User: The target is a protein tyrosine phosphatase with this sequence: MESLHPIRILTVCTGNICRSPVAERLLQAGLDQVLPGAFEVRSAGTRAMVGSPIQPLSADIIRTYGGTPEDFSARQLTSKILRESDLVLTMASHHRGEVLQLDASLLKRTFTIREFARMVTALEERGDAPPSGSDYTQLWRELPARASSVRHLVLAAKSSDNDVADPYKQGAEAYLRMEDELAPAILRILRYARLSMQPS

The starting design is an 86-residue minibinder: MVDREIEEALARLLSSDSEEIRELGREVARAVEEFPSRPFNEELLEEILRILRRLRRFRVRFAPDDPELNEAFRALIIYFWPLAIS

Co-folded model of the target and the binder:
């Protein structure tokens, strides 16, 4: 009998206070609505502001969409954290590069969140639904390979279309831009989870 | 019939002194009425995302010092967000 271990998703940005905590908390909340207990979403920073809480404007975004920003402490990305992760979603392309410099074995499980969102959307559009009765562990363990198989179909026209802009030390408009880039990606991933795990 | 909280939020927007807010209120009211009966597809998802973006930006622009309007926008955002993943 296979383990009932949660699928571990890691979100990564630089400081671990603006971008990756929003992705962490909103993905966790949404995935818990799809299948409680099936997912564990955490975050880390490539140069983290260790110990810091989520920045106030990011916390506001989390609360608005039904997430919980409390009980958070920024932490430094390590090789151990990476090895414990089934999927790594970075906020920008340079974060993906930093993850791979730290542990190259993560290559096939590390994507920018915006590209990954386009990949799962393409999988949905192709009708590549899993067979009825598939368990979520097998589905999500295989998902990185399936996402990579459609990379050529969803290449960004501009490299910046893979990135979520850093709002740190900028005003509310920068956080709105961050939200405009990040929230649709989160929604596409949550939609994929709901559709792929929907009973028939 | 939609939730009373959503009806109250729409009424707040539709009664605003700002024509921009009233126009958004009319657009959102039509969406609340129509979206639940439409087949869920990419077109509907894009429309939901556009409405969410407008609600978020209007909330920041018009409601920072108006708690009732701020809550009206928040209630509408909370209404549409789950529709995007249904």
């Amino acid at each position: 009998m296979e383990s009932l271990h949660p699928i571990r998703i890691l979100t990564v940005c630089t400081g671990n206070i603006c971008r990756s905590p929003v992705a962490e908390r909103l993905l966790q909340a949404g995935l818990d609505q799809v299948l409680p207990g099936a997912f564990e979403v955490r975050s880390a920073g490539t140069r983290a502001m260790v110990g810091s809480p989520i920045q106030p404007l990011s916390a506001d975004i989390i609360r608005t969409y039904g997430g919980t920003p409390e009980d958070f402490s920024a932490r430094q990305l390590t090789s151990k954290i990476l090895r414990e992760s089934d999927l790594v979603l970075t906020m920008a392309s340079h974060h993906r590069g930093e993850v791979l410099q730290l542990d190259a074995s993560l290559l096939k499980r590390t994507f920018t969140i915006r590209e990954f969102a386009r990949m799962v959307t393409a999988l949905e559009e192709r009708g590549d639904a899993p067979p009825s009765g598939s368990d979520y562990t097998q589905l999500w363990r295989e998902l990185p390979a399936r996402a990579s198989s459609v990379r050529h179909l969803v290449l960004a026209a501009k490299s910046s279309d893979n990135d979520v802009a850093d709002p740190y030390k900028q005003g509310a408009e920068a956080y709105l831009r961050m939200e405009d880039e990040l929230a649709p990606a989160i929604l596409r991933i949550l939609r994929y989870a709901r559709l792929s795990m929907q009973p028939s | 019939m939609v939730d009373r909280e959503i009806e109250e939020a729409l009424a707040r927007l539709l009664s605003s002194d700002s024509e921009e807010i009233r126009e958004l209120g009319r657009e959102v009211a039509r969406a609340v009425e129509e979206f639940p009966s439409r087949p869920f597809n990419e077109e509907l998802l894009e429309e939901i995302l556009r409405i969410l973006r407008r609600l978020r930006r209007f909330r920041v622009r018009f409601a920072p010092d108006d708690p009732e309007l701020n809550e009206a926008f928040r209630a509408l955002i909370i209404y549409f967000w789950p529709l995007a993943i249904s």

How does it sit?

Expert: It lies mainly across target helices, using its own helices 3 and 4. Binder Arg53, Arg56 and Arg57 face an acidic patch that includes target Glu179 and Asp180, while binder Trp81, Ala84 and Ile85 cover a nonpolar surface around target Leu187. All structures and outcomes here are model predictions, untested by experiment.

User: What does Arg74→Lys do in the binder's helix 4?

Expert: It is predicted to be neutral, so the start remains the running best. Arginine hydrogen-bonds to the backbone of target Arg63, whereas lysine only grazes target Thr64. That bond seems dispensable here.

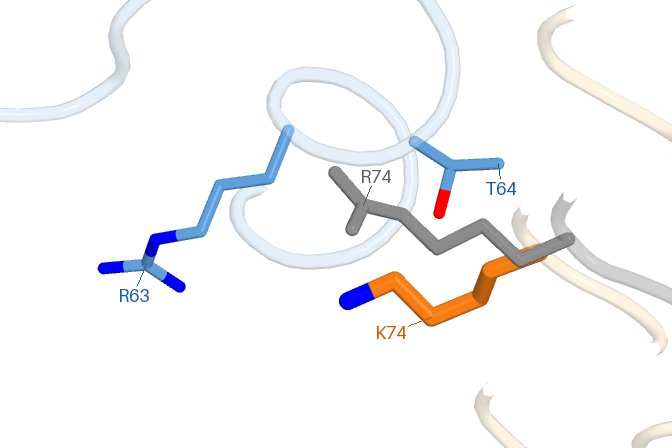
Arg74→Lys near target Arg63 and Thr64, with the old side chain gray, the new one orange and target residues blue. Only one of the repeated predictions is pictured each time, with dashes for its possible hydrogen bonds; the text follows the consensus of the predictions, so the two can differ.

User: And Glu42→Met with Ile85→Val?

Expert: The ranking holds level, and neither is kept. In helix 3, Met42 gives up a salt bridge to target Arg188 but escapes the like charge of target Glu125 and touches target Thr121. In helix 4, the smaller Val85 keeps target Leu190 and loses Leu187. Gains and losses may cancel.

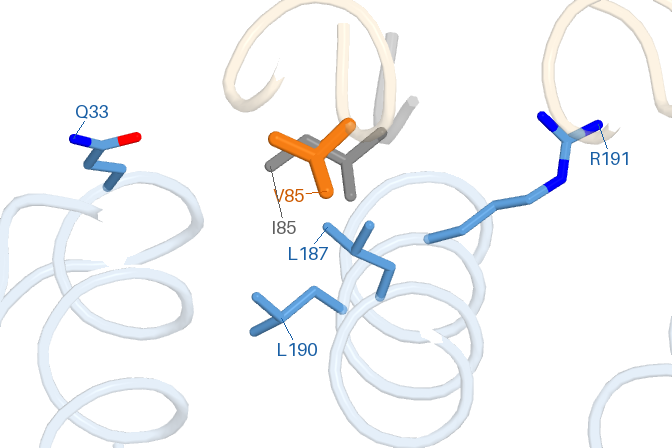
Ile85→Val with target Leu187, Leu190 and Arg191.

User: What about Glu46→Gln in helix 3?

Expert: The score registers no real difference, and the edit is dropped. Both side chains merely brush target Arg188, so the charge probably contributes little.

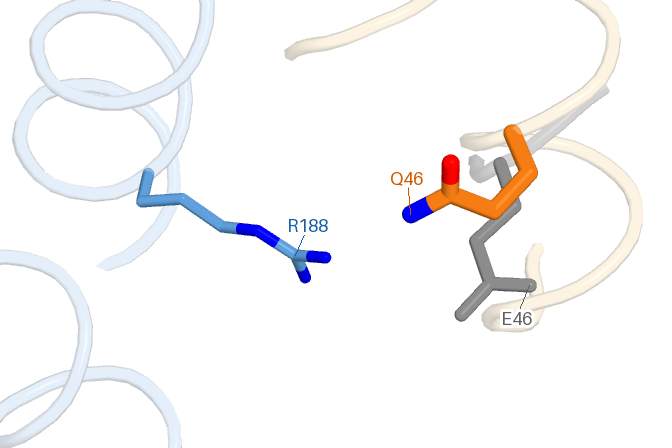
Glu46→Gln beside target Arg188.

User: How does the loop edit Phe40→Tyr fare?

Expert: The modelled interaction is essentially unchanged, so Phe40 stays. Either ring rests against target Arg191. Tyrosine also reaches target Arg194, without evident benefit.

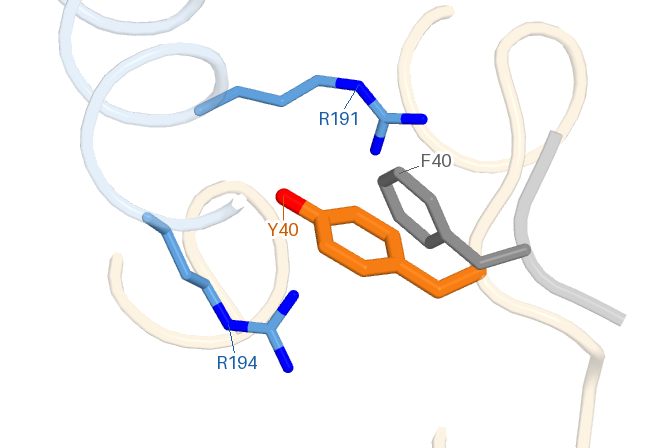
Phe40→Tyr with target Arg191 and Arg194.

User: What happens with Ile77→Ser in helix 4?

Expert: It ranks higher and becomes the running best. Isoleucine lies against target Thr64 and Tyr65, which serine hardly reaches, while binder Arg59 and Arg74 gain salt bridges to target Asp60. A smaller side chain may let this edge settle differently. The Arg59 bridge also appears in neutral steps, so it is unlikely to be the whole explanation.

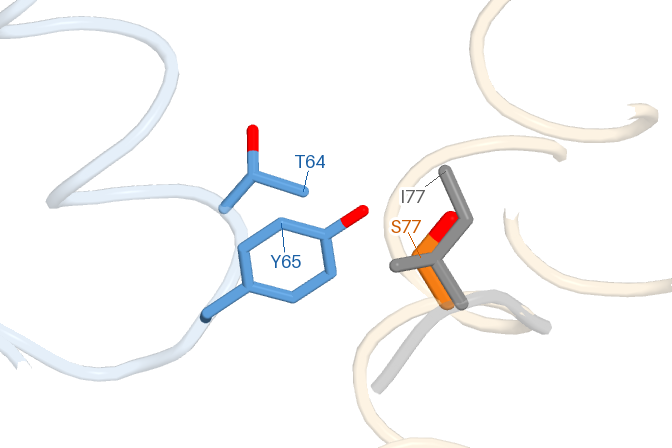
Ile77→Ser facing target Thr64 and Tyr65.

User: With Ser77 in place, what about Leu49→Met and Arg59→Lys, both in helix 3?

Expert: This step ties with the running best and is set aside. Met49 adds target Leu187 to leucine's contact with target Pro184, and Lys59 preserves the bridge to target Asp60. Binder Arg56 also pairs with Asp60, losing its bonds to target Tyr65 and Asp180. These similar side chains seem to shuffle contacts without net gain.

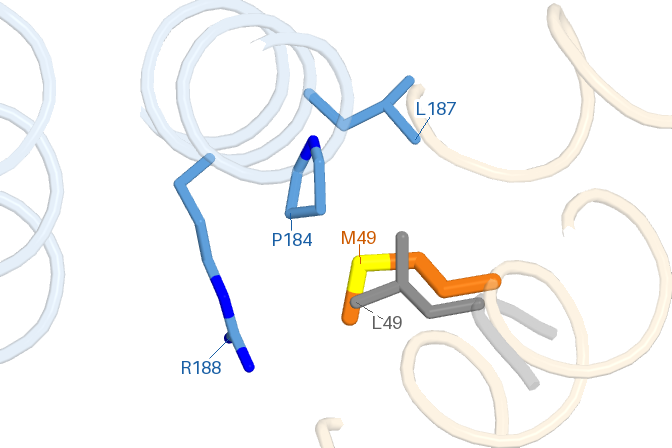
Leu49→Met with target Pro184, Leu187 and Arg188.

User: And Glu42→Lys with Leu52→Phe in the same helix?

Expert: The pair is far inferior by the score and is discarded. Lys42 bridges to target Glu125 in place of glutamate's bridge to target Arg188, and Phe52 presses against target Tyr65 and Leu187, which leucine only skims. However, binder Leu45, Arg56 and Arg57 lose contacts with target Arg188, Tyr65 and Leu176, respectively. The ring might displace the helix, or lysine might suffer near the target's arginines; this step cannot separate the two.

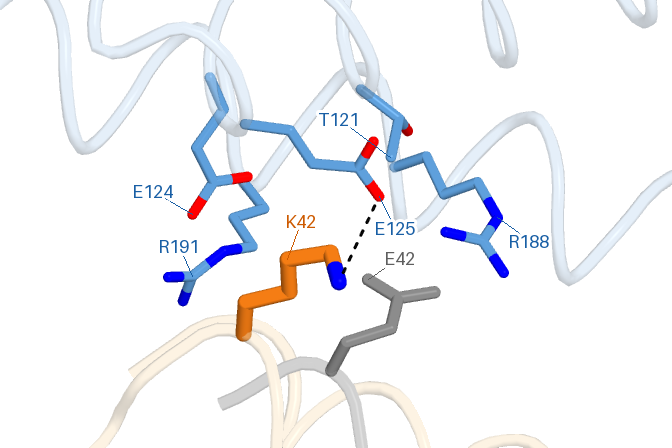
Glu42→Lys among target Glu125, Arg188 and Arg191.

User: What comes of Pro39→Glu with Arg59→Gln?

Expert: The modelled interaction gets stronger, and both edits join the running best. Binder position 39, in a loop, has no lasting target contact either way. Gln59 gives up the bridge to target Asp60, as does binder Arg74, and only grazes target Thr64. Binder Arg56 trades its polar bonds to target Tyr65 and Asp180 for close contact with Tyr65 and Leu176. The Asp60 bridges thus look unnecessary, but the contacts do not explain the gain, and neither edit can be credited alone.

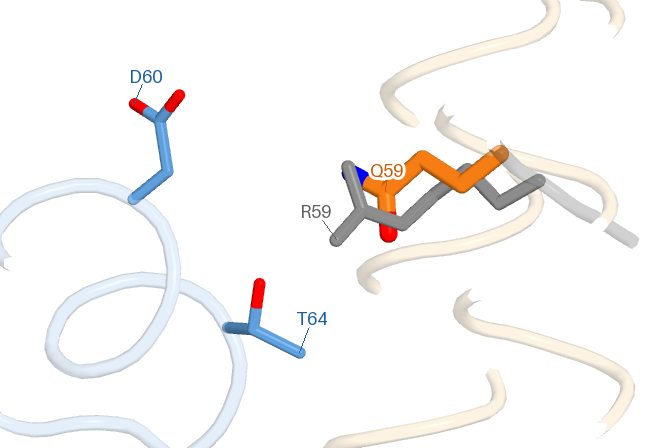
Arg59→Gln near target Asp60 and Thr64.

User: How about Leu52→Gln with Arg57→Ala?

Expert: That ranks much lower, so neither carries forward. Binder position 52 stays at the fringe of target Tyr65. Alanine loses Arg57's salt bridge to target Asp180 and most of its contact with target Leu176, and binder Arg56, Trp81 and Ile85 also shed contacts. Losing the arginine is a plausible cause, though polar Gln52 could also unsettle the binder's own packing.

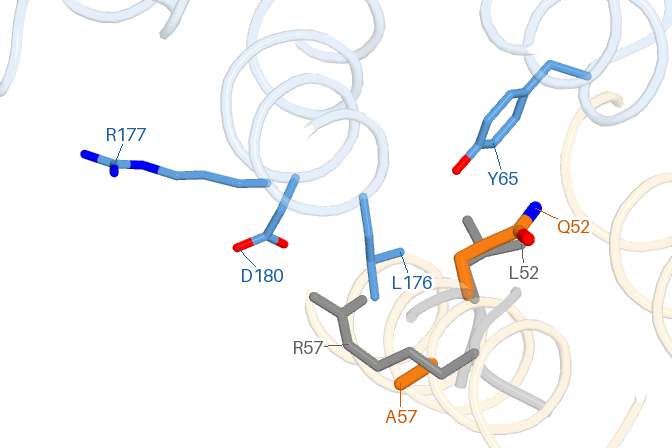
Arg57→Ala and Leu52→Gln with target Tyr65, Leu176 and Asp180.

User: Does Phe62→Tyr in helix 3 change anything?

Expert: Its predicted effect is neutral, and it is not kept. Neither ring makes sustained contact with the target, so the added hydroxyl presumably has little to act on.

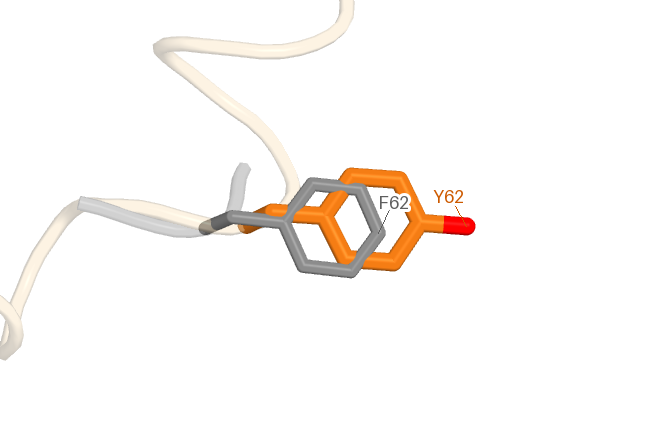
Phe62→Tyr, with no target residue near enough to draw.

User: What about Glu42→Phe with Arg56→Glu?

Expert: Together they are predicted to be strongly deleterious and are dropped. The binder can no longer be placed reliably, so its new contacts are unknown. The edits remove the side chains bridging to target Arg188 and Glu179, and Arg56 also lies along target Thr64, Tyr65 and Leu176 in the running best. Either edit could be responsible.

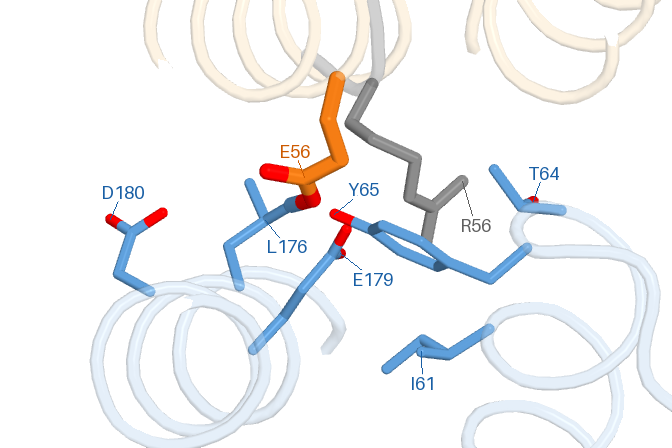
Arg56→Glu with target Tyr65, Leu176, Glu179 and Asp180.

User: And Arg56→Glu alone?

Expert: It too is far inferior by the score and is discarded. The binder's placement is again uncertain, so this edit suffices without Phe42. Glutamate would put a negative charge near target Glu179, probably replacing attraction with repulsion.

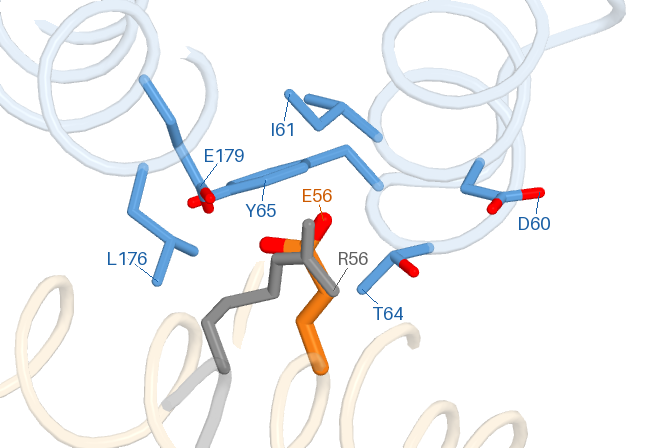
Arg56→Glu with target Thr64, Tyr65, Leu176 and Glu179.

User: What does Leu45→Phe do in helix 3?

Expert: It is predicted to be beneficial and enters the running best. Leucine touches only target Arg188, whereas phenylalanine spans target Pro184, Leu187 and Arg188. Binder Ile78 also comes against target Thr64. The broad ring probably covers more nonpolar surface, including the hydrocarbon stretch of the arginine.

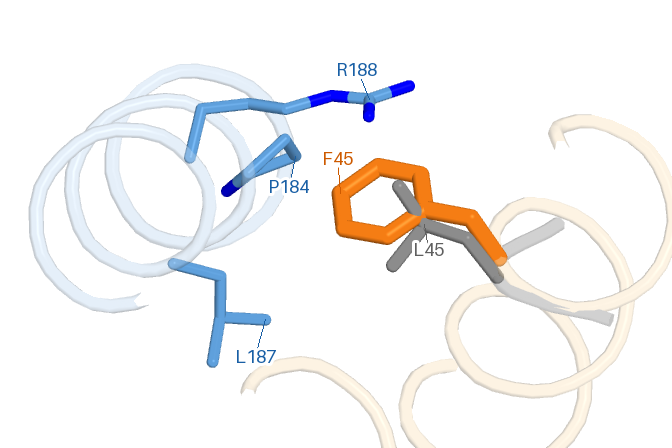
Leu45→Phe with target Pro184, Leu187 and Arg188.

User: And Arg57→Glu with Ala84→Leu?

Expert: The modelled interaction gets much weaker, and both are left behind. Glu57 loses the bridge to target Asp180 and scarcely meets target Leu176, while Leu84 in helix 4 touches target Leu187 just as alanine does. Contacts shift widely: binder Glu46 gains a bridge to target Arg188, but Phe45 leaves target Pro184 and Arg56 leaves Leu176. Repulsion from Asp180 is a likely contributor, though leucine's bulk may matter too.

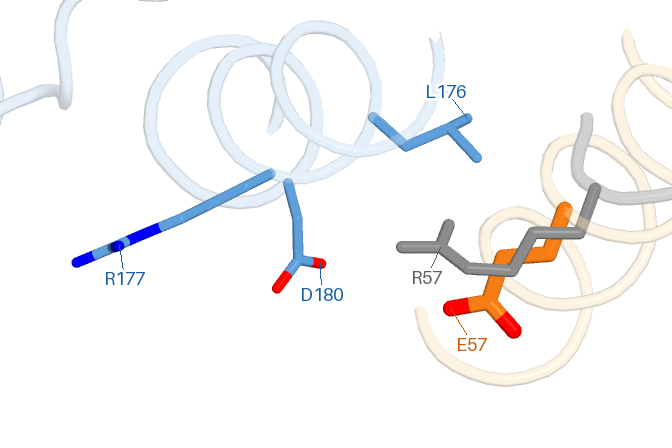
Arg57→Glu near target Leu176, Arg177 and Asp180.

User: How does Ile78→Val in helix 4 compare?

Expert: It ranks about equally, so Ile78 stays. The shorter valine nearly loses touch with target Thr64, suggesting that this contact matters little.

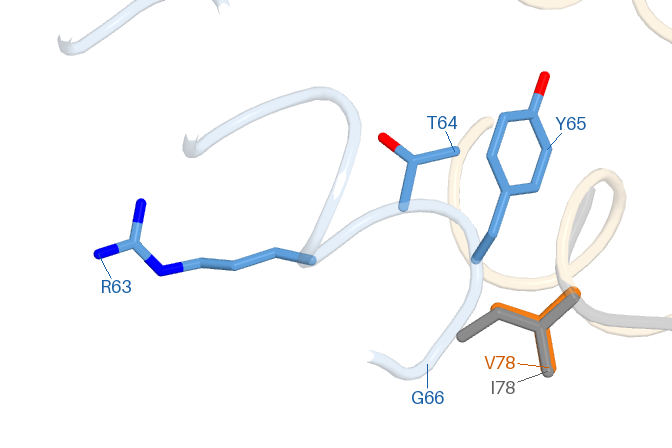
Ile78→Val beside target Arg63, Thr64, Tyr65 and Gly66.

User: What about Arg56→Thr with Arg57→Asn?

Expert: The pair ranks lower and is not adopted. Thr56 still touches target Glu179, but the bridges to Glu179 and target Asp180 vanish, along with most contact with target Leu176. Binder Ile78 and Trp81 shift, and Phe45 loses target Pro184. Short, uncharged side chains apparently cannot match the arginines' reach and charge. The decline is milder than in the steps placing glutamate at either position, consistent with avoiding repulsion.

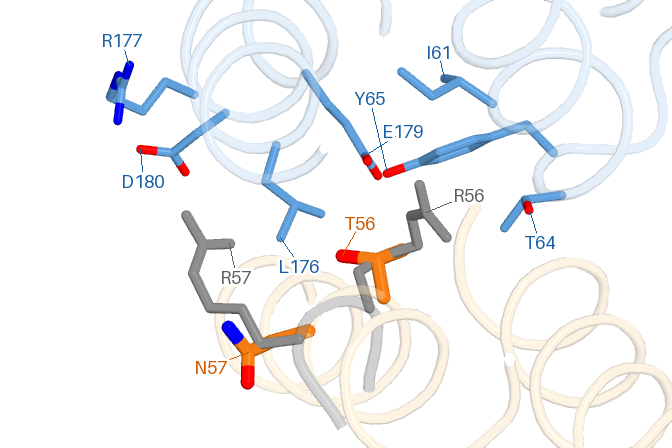
Arg56→Thr and Arg57→Asn with target Leu176, Glu179 and Asp180.

User: Which design is best overall?

Expert: The one carrying Pro39→Glu, Leu45→Phe, Arg59→Gln and Ile77→Ser. It ranks far higher than the start, with a confidently predicted interface.

Its sequence is: MVDREIEEALARLLSSDSEEIRELGREVARAVEEFPSREFNEELFEEILRILRRLRRFQVRFAPDDPELNEAFRALSIYFWPLAIS

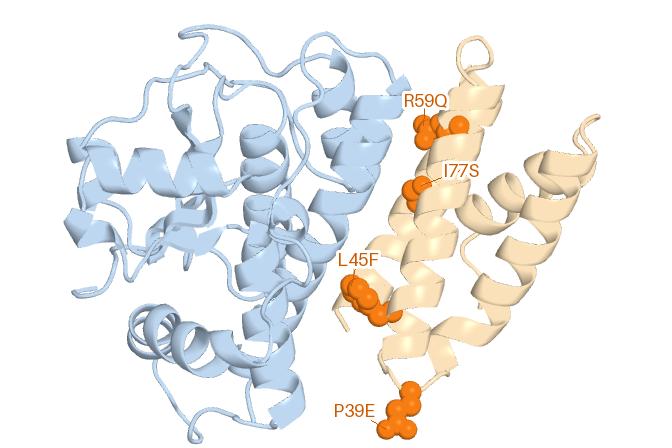
The whole final complex, with the target pale blue, the binder pale orange and side chains differing from the start as orange spheres.

User: What does this target want from a binder?

Expert: The predictions favor long, positive side chains at binder positions 56 and 57, pairing with target Glu179 and Asp180 while lying over Leu176. The evidence is most direct for Arg56, since Arg57 changes only alongside other edits. Binder Arg53 also bridges to Asp180, but is never varied.

Beside that patch, they favor nonpolar cover: phenylalanine at binder position 45 across target Pro184, Leu187 and Arg188, with binder Leu49, Ala84 and Ile85 on the same surface. Binder Trp81, also never varied, reaches from target Tyr65 to Leu187. At binder position 77, small serine is preferred to isoleucine, and position 59 needs no positive charge. Conservative edits at binder positions 40, 46, 62, 74 and 78 make little difference.

The predictions argue against negative charge facing the acidic patch and against shortening Arg56 and Arg57. Extra bulk at binder positions 52 and 84, glutamine at 52 and lysine at 42 also warrant caution, although each appears only in a pair.